Client: The target is a MerR family DNA-binding transcriptional regulator from Ideonella.

Target sequence: MIHPDSAQLATETPAEGVAAREPADPLFGITELCREFGITLRAIRFYEDKGLLQPRRINGSRVYSQRDRARLMLILRSKSLGASLAQIRHYLDLYDAPELNEVSSLRAAEDELQQTLTDLERQQADIGATLAELRHIQQQVQQRLGAST

Starting minibinder: GVEDAIDDFYFFLDILEDDTDDEANDFLDFMVSDDDDLEVLIAFRDGFYEAIRNAEGVSPRLLRLYRKGLFLFNKAIRKKKNQ

The two are predicted to dock like this:
């Protein structure tokens, strides 16, 4: 819970003032995140419109938690790999799975995680096989260019 | 501003290319904002025009989405000019 840490600070005991207070939960503004990740306001607002990000509002301004920042990172990484919005939504649901309260829901999430991992491992293997073939071809081309190795 | 329009246009293209027809069409409807200045709308329209002009190797599906984008931004430009 990110609100109202200022109210808690107003009620805290003298012990809080003795030790230097480290921020427990950093908060981010929309412009700060856009600058950090190299995206536009329209892009981040689109992800909000689709329900992929749900920042809180404090005094009319959007405030992003560290968890919101992590969600944005997952969105952008997945998008750079060609993921659809449906795929991204699926990954974000898996990201949230440890917060599920019911054993049956946790079991279903584990099954989906295993299937997702299997699919991603298959994709990784396909990339590896392609790389191996291209390296073999490279060696053949190098031999044709007259290199003595 | 207009400099953001280039980045926004590439974001648009990624969504159109990577997503289902339903999401791509929903996204095209989202793209037209009544907050955009005329020069931004023109930049988006011109981006779709160039994408169509350089469409060798582009799937028929994606080309149809580009043409829909061009249509929607021309419509938005006409609407903005009447304000």
């Amino acid at each position: 819970m990110i609100h109202p840490d200022s109210a808690q600070l107003a009620t805290e005991t003298p012990a809080e003032g003795v030790a230097a207070r480290e921020p427990a939960d950093p908060l981010f503004g929309i412009t700060e995140l856009c600058r950090e990740f190299g995206i536009t306001l329209r892009a981040i607002r689109f992800y909000e419109d689709k329900g992929l990000l749900q920042p809180r509002r404090i005094n009319g301004s959007r405030v992003y938690s560290q968890r919101d920042r992590a969600r944005l990172m997952l969105i952008l990484r997945s998008k750079s790999l060609g993921a659809s919005l449906a795929q991204i939504r699926h990954y974000l649901d898996l990201y949230d799975a440890p917060e599920l309260n019911e054993v049956s829901s946790l079991r279903a999430a584990e099954d989906e995680l295993q299937q997702t991992l299997t699919d991603l491992e298959r994709q990784q293997a396909d990339i590896g096989a392609t790389l191996a073939e291209l390296r073999h071809i490279q060696q053949q081309v190098q031999q044709r260019l007259g290199a003595s190795t | 501003g207009v400099e953001d329009a280039i980045d926004d246009f590439y974001f648009f293209l990624d969504i159109l290319e990577d997503d289902t027809d339903d999401e791509a069409n929903d996204f095209l409807d989202f793209m037209v904002s009544d907050d955009d200045d005329l020069e931004v709308l023109i930049a988006f329209r011109d981006g779709f025009y160039e994408a169509i002009r350089n469409a060798e190797g582009v799937s028929p599906r994606l080309l149809r989405l580009y043409r829909k984008g061009l249509f929607l931004f021309n419509k938005a430009i006409r609407k903005k000019k009447n304000q």

Consultant: Every structure and binding effect here is a computational prediction, not a measurement.

Client: Does the binder substitution F27T, in helix 2, leave binding increased, decreased or unchanged?

Consultant: The starting design has no reliable pose, so F27's contacts are unknown. Predicted binding is greatly increased, making this the running best. T27 only grazes target F46 and K50, so the gain may come from removing an obstructive ring.

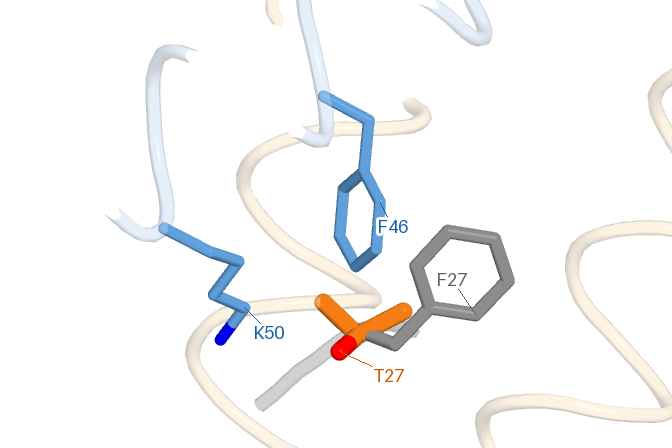
F27T beside target F46 and K50, with the old side chain gray, the new one orange and target residues blue. In every panel, a dashed line is a polar contact in that particular model; only those that persist from model to model count as bonds in the text.

Client: Is I15D with M31L harmful or helpful? I15, in helix 1, rests against target F46, K79 and L85, while M31, in helix 2, has a backbone hydrogen bond to target R42.

Consultant: Very harmful, by prediction. No dependable pose emerges. Placing a charge in a hydrophobic patch is a plausible cause, though M31L may contribute.

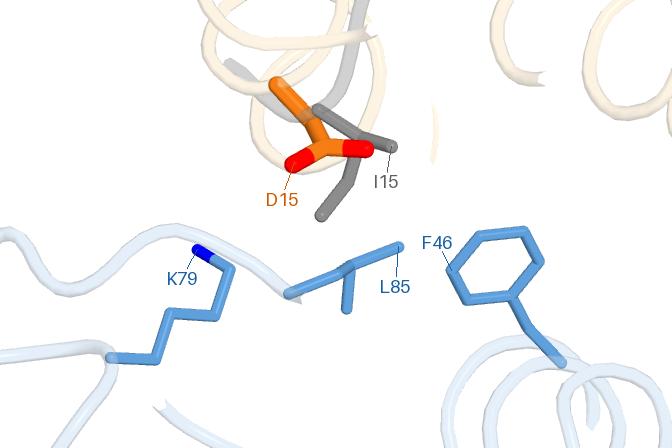
I15D laid onto the earlier design's pose, near target F46, K79 and L85.

Client: Would you keep or drop F11W? F11, in helix 1, lies against target A43, F46, Y47 and K79.

Consultant: Drop it; predicted binding suffers badly. The variant has no convincing placement, perhaps because tryptophan's double ring is too large for this site.

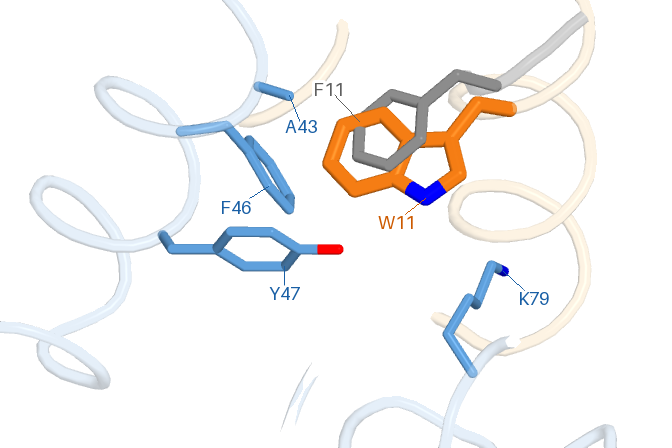
F11W with target A43, F46, Y47 and K79.

Client: Should L13I with I15D go into affinity maturation? In helix 1, L13 has no consistent target contact, unlike I15 on target F46, K79 and L85.

Consultant: No; the pair seems to undermine predicted binding. I13 stays unengaged. D15 forms a salt bridge with target K79, and binder F11 and D19 gain contacts, but binder positions 11 and 15 both lose target F46. The new interactions probably cannot repay the lost hydrophobic packing, although I15D is not isolated here.

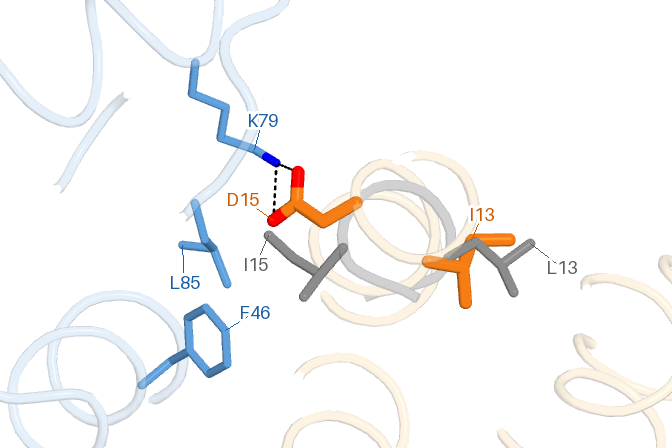
I15D and L13I, with target F46, K79 and L85.

Client: Quick question: does D18A make it bind better? D18, in helix 1, sits against target S84.

Consultant: Yes, predicted binding goes up, and D18A joins the running best. A18 still touches target S84. Binder D19 now meets target L85 and hydrogen-bonds to its backbone, and binder E23 pairs with target K50, though binder F11 loses target F46. Removing an unpaired charge may let this stretch settle closer.

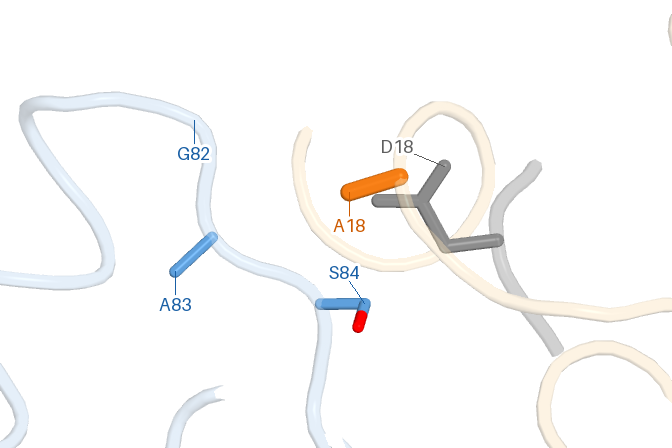
D18A beside target G82, A83 and S84.

Client: Could you tell me whether F12V with D34L improves affinity? F12, in helix 1, contacts target R42 and F46; D34, in a loop, has no lasting partner.

Consultant: No, predicted affinity drops sharply, and the binder's placement becomes uncertain. Valine may be too short to replace the ring, but the two effects cannot be separated.

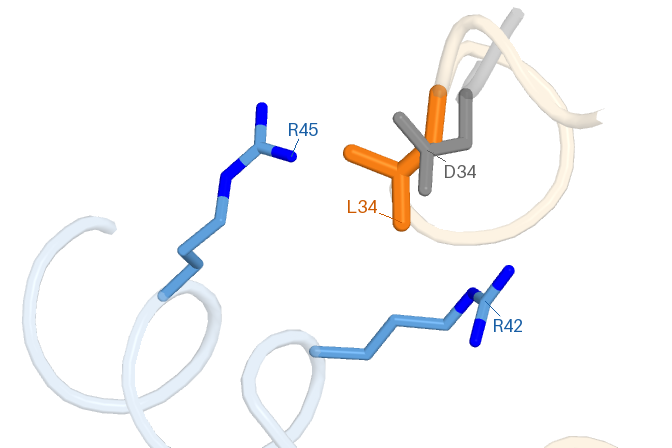
D34L with target R42 and R45.

Client: How would you classify the effect of D7F with I15Y, both in helix 1? D7 has no regular target partner, and I15 touches target F46, K79 and L85.

Consultant: Predicted binding is increased, and both enter the running best. F7 covers target I39 and T40. Y15 keeps isoleucine's partners, adds target I88 and Y47, and hydrogen-bonds to the latter. Binder F11 gains target L76 and a backbone hydrogen bond to target K79. Broader packing probably helps, but neither substitution can take the credit alone.

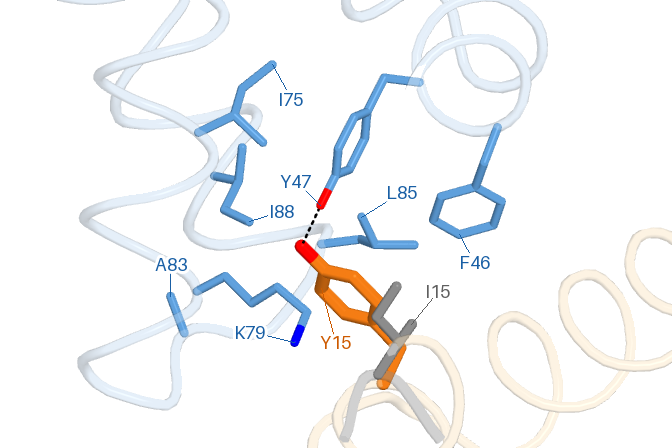
I15Y among target F46, Y47, K79, L85 and I88.

Client: Is Y15M harmful or helpful? It replaces the ring that meets target F46, Y47, K79, L85 and I88.

Consultant: Neither; it is predicted to be roughly neutral, so Y15 stays. M15 keeps only target F46 and K79. A new salt bridge from binder D26 to target K50 may help offset the losses.

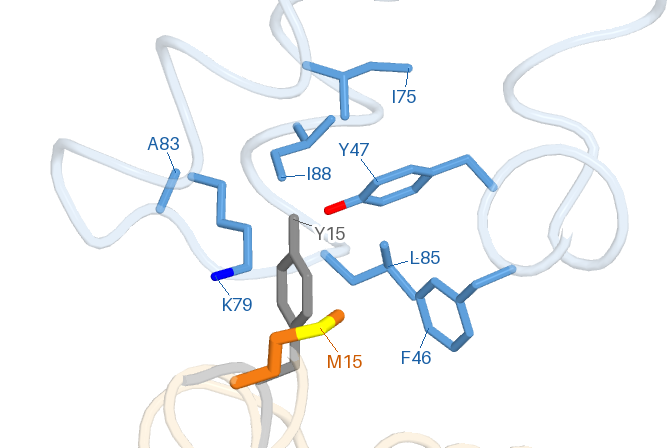
Y15M among target F46, Y47, K79, L85 and I88.

Client: Would you keep or drop Y15R, at that same patch around target F46 and L85?

Consultant: Drop it; modelled binding suffers severely, with no trustworthy pose. The site probably disfavors a buried charge, especially a positive one beside target K79.

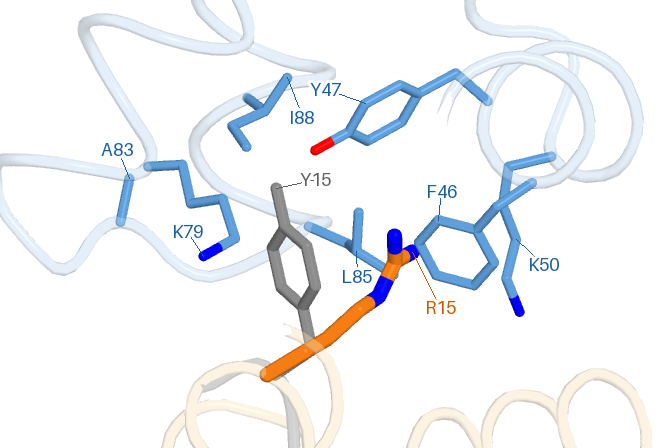
Y15R laid onto the earlier design's pose, near target F46, Y47, K50, K79 and L85.

Client: Should D8Y with F12W go into affinity maturation? In helix 1, D8 hydrogen-bonds to target T40 and forms a salt bridge with target R42; F12 leans on target R42 and F46.

Consultant: No; they are expected to undermine binding greatly. No clear pose remains. Losing aspartate's polar bonds, crowding from the larger rings, or both could be responsible.

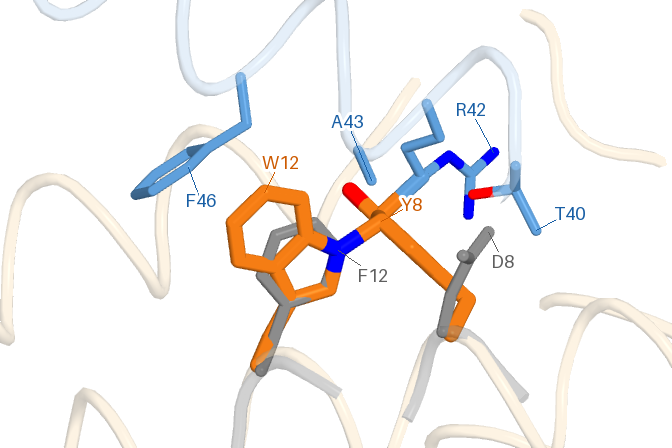
D8Y and F12W with target T40, R42, A43 and F46.

Client: Does D19G make it bind better? This loop residue touches target S84 and L85, hydrogen-bonding to the latter's backbone.

Consultant: No, predicted binding stays about the same, and D19 remains. G19 merely brushes target S84. Binder E23 loses target K50 and L85 but hydrogen-bonds to the backbone of target A86, which may partly compensate.

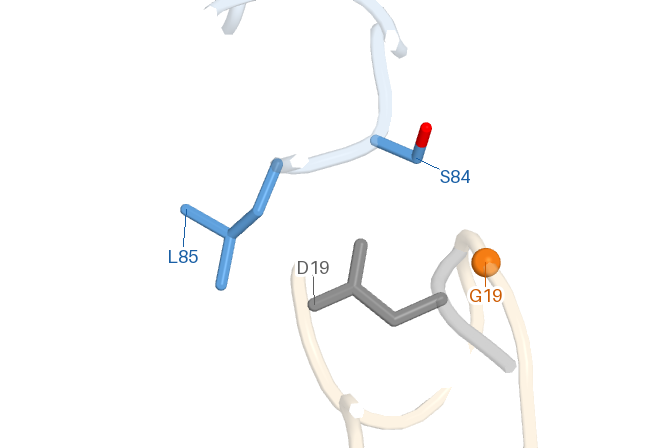
D19G beside target S84 and L85.

Client: Could you tell me whether Y15W improves affinity? Y15 occupies the patch around target F46 and hydrogen-bonds to target Y47.

Consultant: No, computed affinity drops steeply. W15 touches the same residues without the hydrogen bond. Binder F7 loses target I39, and binder F11 loses target L76 and its hydrogen bond to target K79. Methionine also lacks tyrosine's hydrogen bond yet is tolerated, so the likelier cause is bulk displacing helix 1.

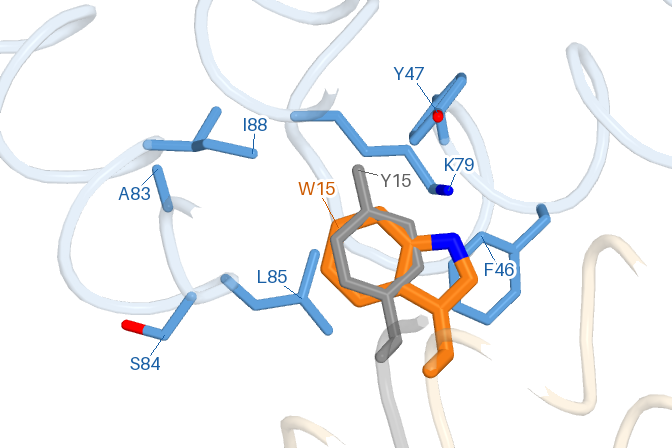
Y15W among target F46, Y47, K79, L85 and I88.

Client: Does E23T leave binding increased, decreased or unchanged? E23, in helix 2, forms salt bridges with target K50 and R89 and touches target L85.

Consultant: Essentially unchanged, by prediction, so E23 stays. T23 keeps only target L85. The salt bridges may add little because water competes for those charges.

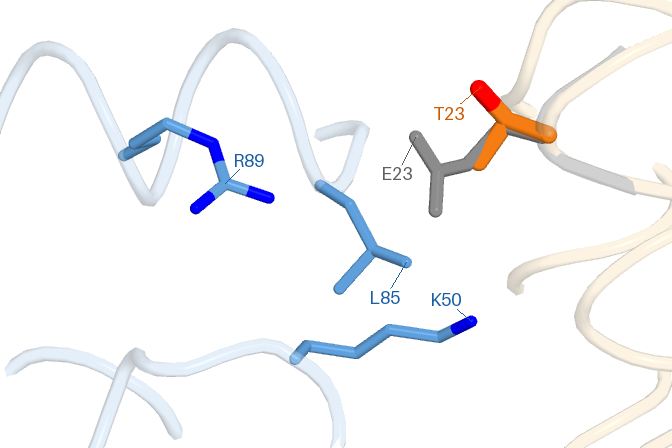
E23T with target K50, L85 and R89.

Client: Is Y15V harmful or helpful? The tyrosine spans target F46, Y47, K79, L85 and I88.

Consultant: Neither; the modelled effect is about neutral, and the running best stands. V15 retains target F46, K79 and L85, suggesting that modest hydrophobic cover is enough here.

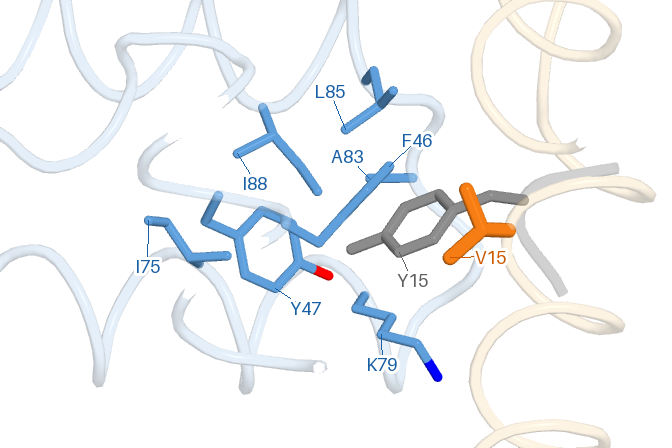
Y15V among target F46, Y47, K79, L85 and I88.

Client: Would you keep or drop F11M? F11 now contacts target A43, Y47, L76 and K79, with a backbone hydrogen bond to that lysine.

Consultant: Either way; predicted binding hardly shifts, and F11 is retained. M11 touches only target A43 and K79, while binder F7 loses target I39 and T40. The contacts don't explain why this costs so little.

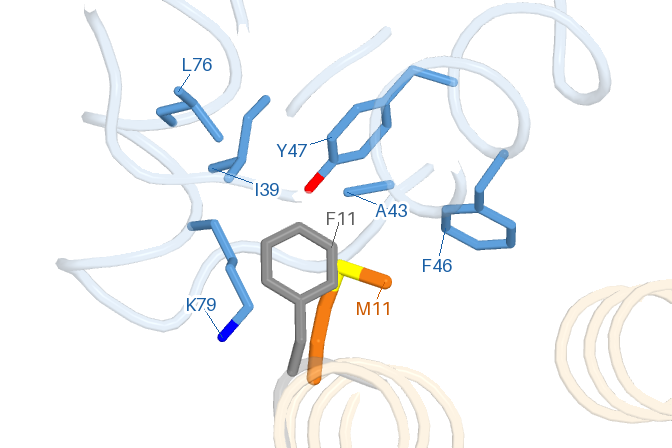
F11M with target I39, A43, F46, Y47, L76 and K79.

Client: Should F30Y go into affinity maturation? F30, in helix 2, lies across target R42, R45, F46 and D49.

Consultant: Optional; predicted binding seems unaffected, so F30 stays. Y30 rests on target F46 and D49 and hydrogen-bonds to the backbones of target R42 and F46, perhaps balancing the packing it gives up.

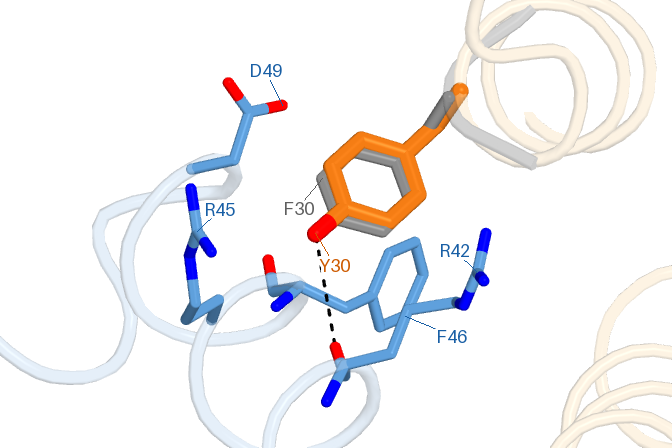
F30Y with target R42, R45, F46 and D49.

Client: Does F7D with D19W make it bind better? F7 covers target I39 and T40; D19 meets target S84 and L85, including that backbone hydrogen bond.

Consultant: No, it is predicted to bind far worse. D7 has no stable partner, and W19 touches target F46, S84 and L85 without the hydrogen bond. Binder Y15 loses target L85, and binder F11 loses target L76. Removing one ring while wedging in another may unseat helix 1, though either substitution could dominate.

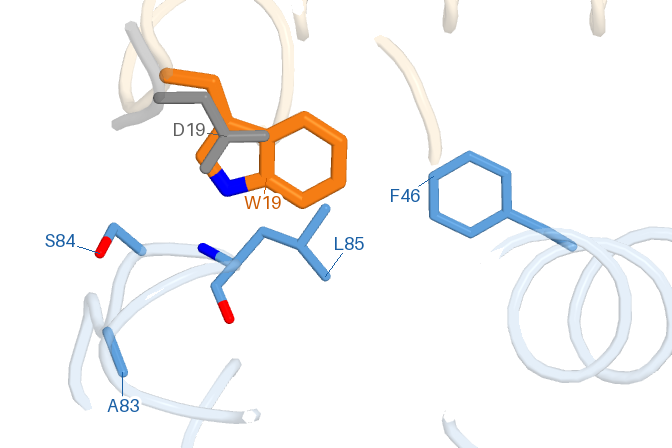
D19W with target F46, A83, S84 and L85.

Client: Which design is best overall?

Consultant: The one carrying F27T, D18A, D7F and I15Y. It has a confidently modelled interface and is predicted to bind far better than the start.

Final sequence: GVEDAIFDFYFFLDYLEADTDDEANDTLDFMVSDDDDLEVLIAFRDGFYEAIRNAEGVSPRLLRLYRKGLFLFNKAIRKKKNQ

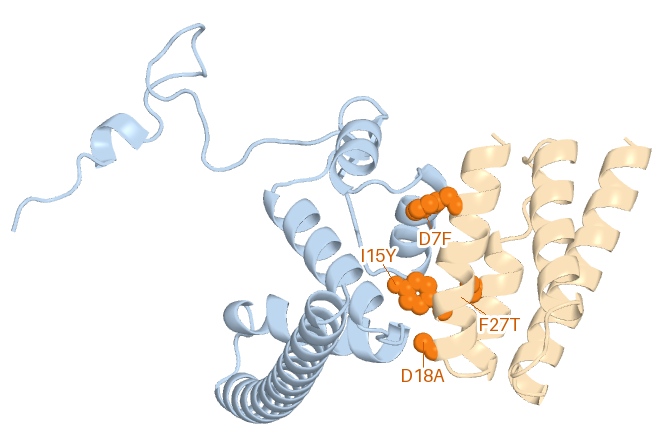
The final complex, with the target pale blue, the binder pale orange and the side chains that differ from the start as orange spheres.

Client: What does this target want from a binder?

Consultant: The predictions favor a hydrophobic face on helix 1: binder F7 on target I39 and T40, and binder F11, F12 and Y15 over the surface around target F46, Y47 and K79. Binder position 11 accepts phenylalanine or methionine, and position 15 accepts tyrosine, methionine or valine. Alongside, binder D8 and D36 pair with target R42, and binder D14 with target K79, though their individual worth is untested.

Elsewhere on the binder, the predictions favor small residues, alanine at 18 and threonine at 27, with phenylalanine or tyrosine at 30. The polar bonds at 19 and 23 each look dispensable. They argue against tryptophan at 11 or 15, charge at 15 and phenylalanine at 27. Replacing F12 also looks risky, though that evidence comes only from paired substitutions.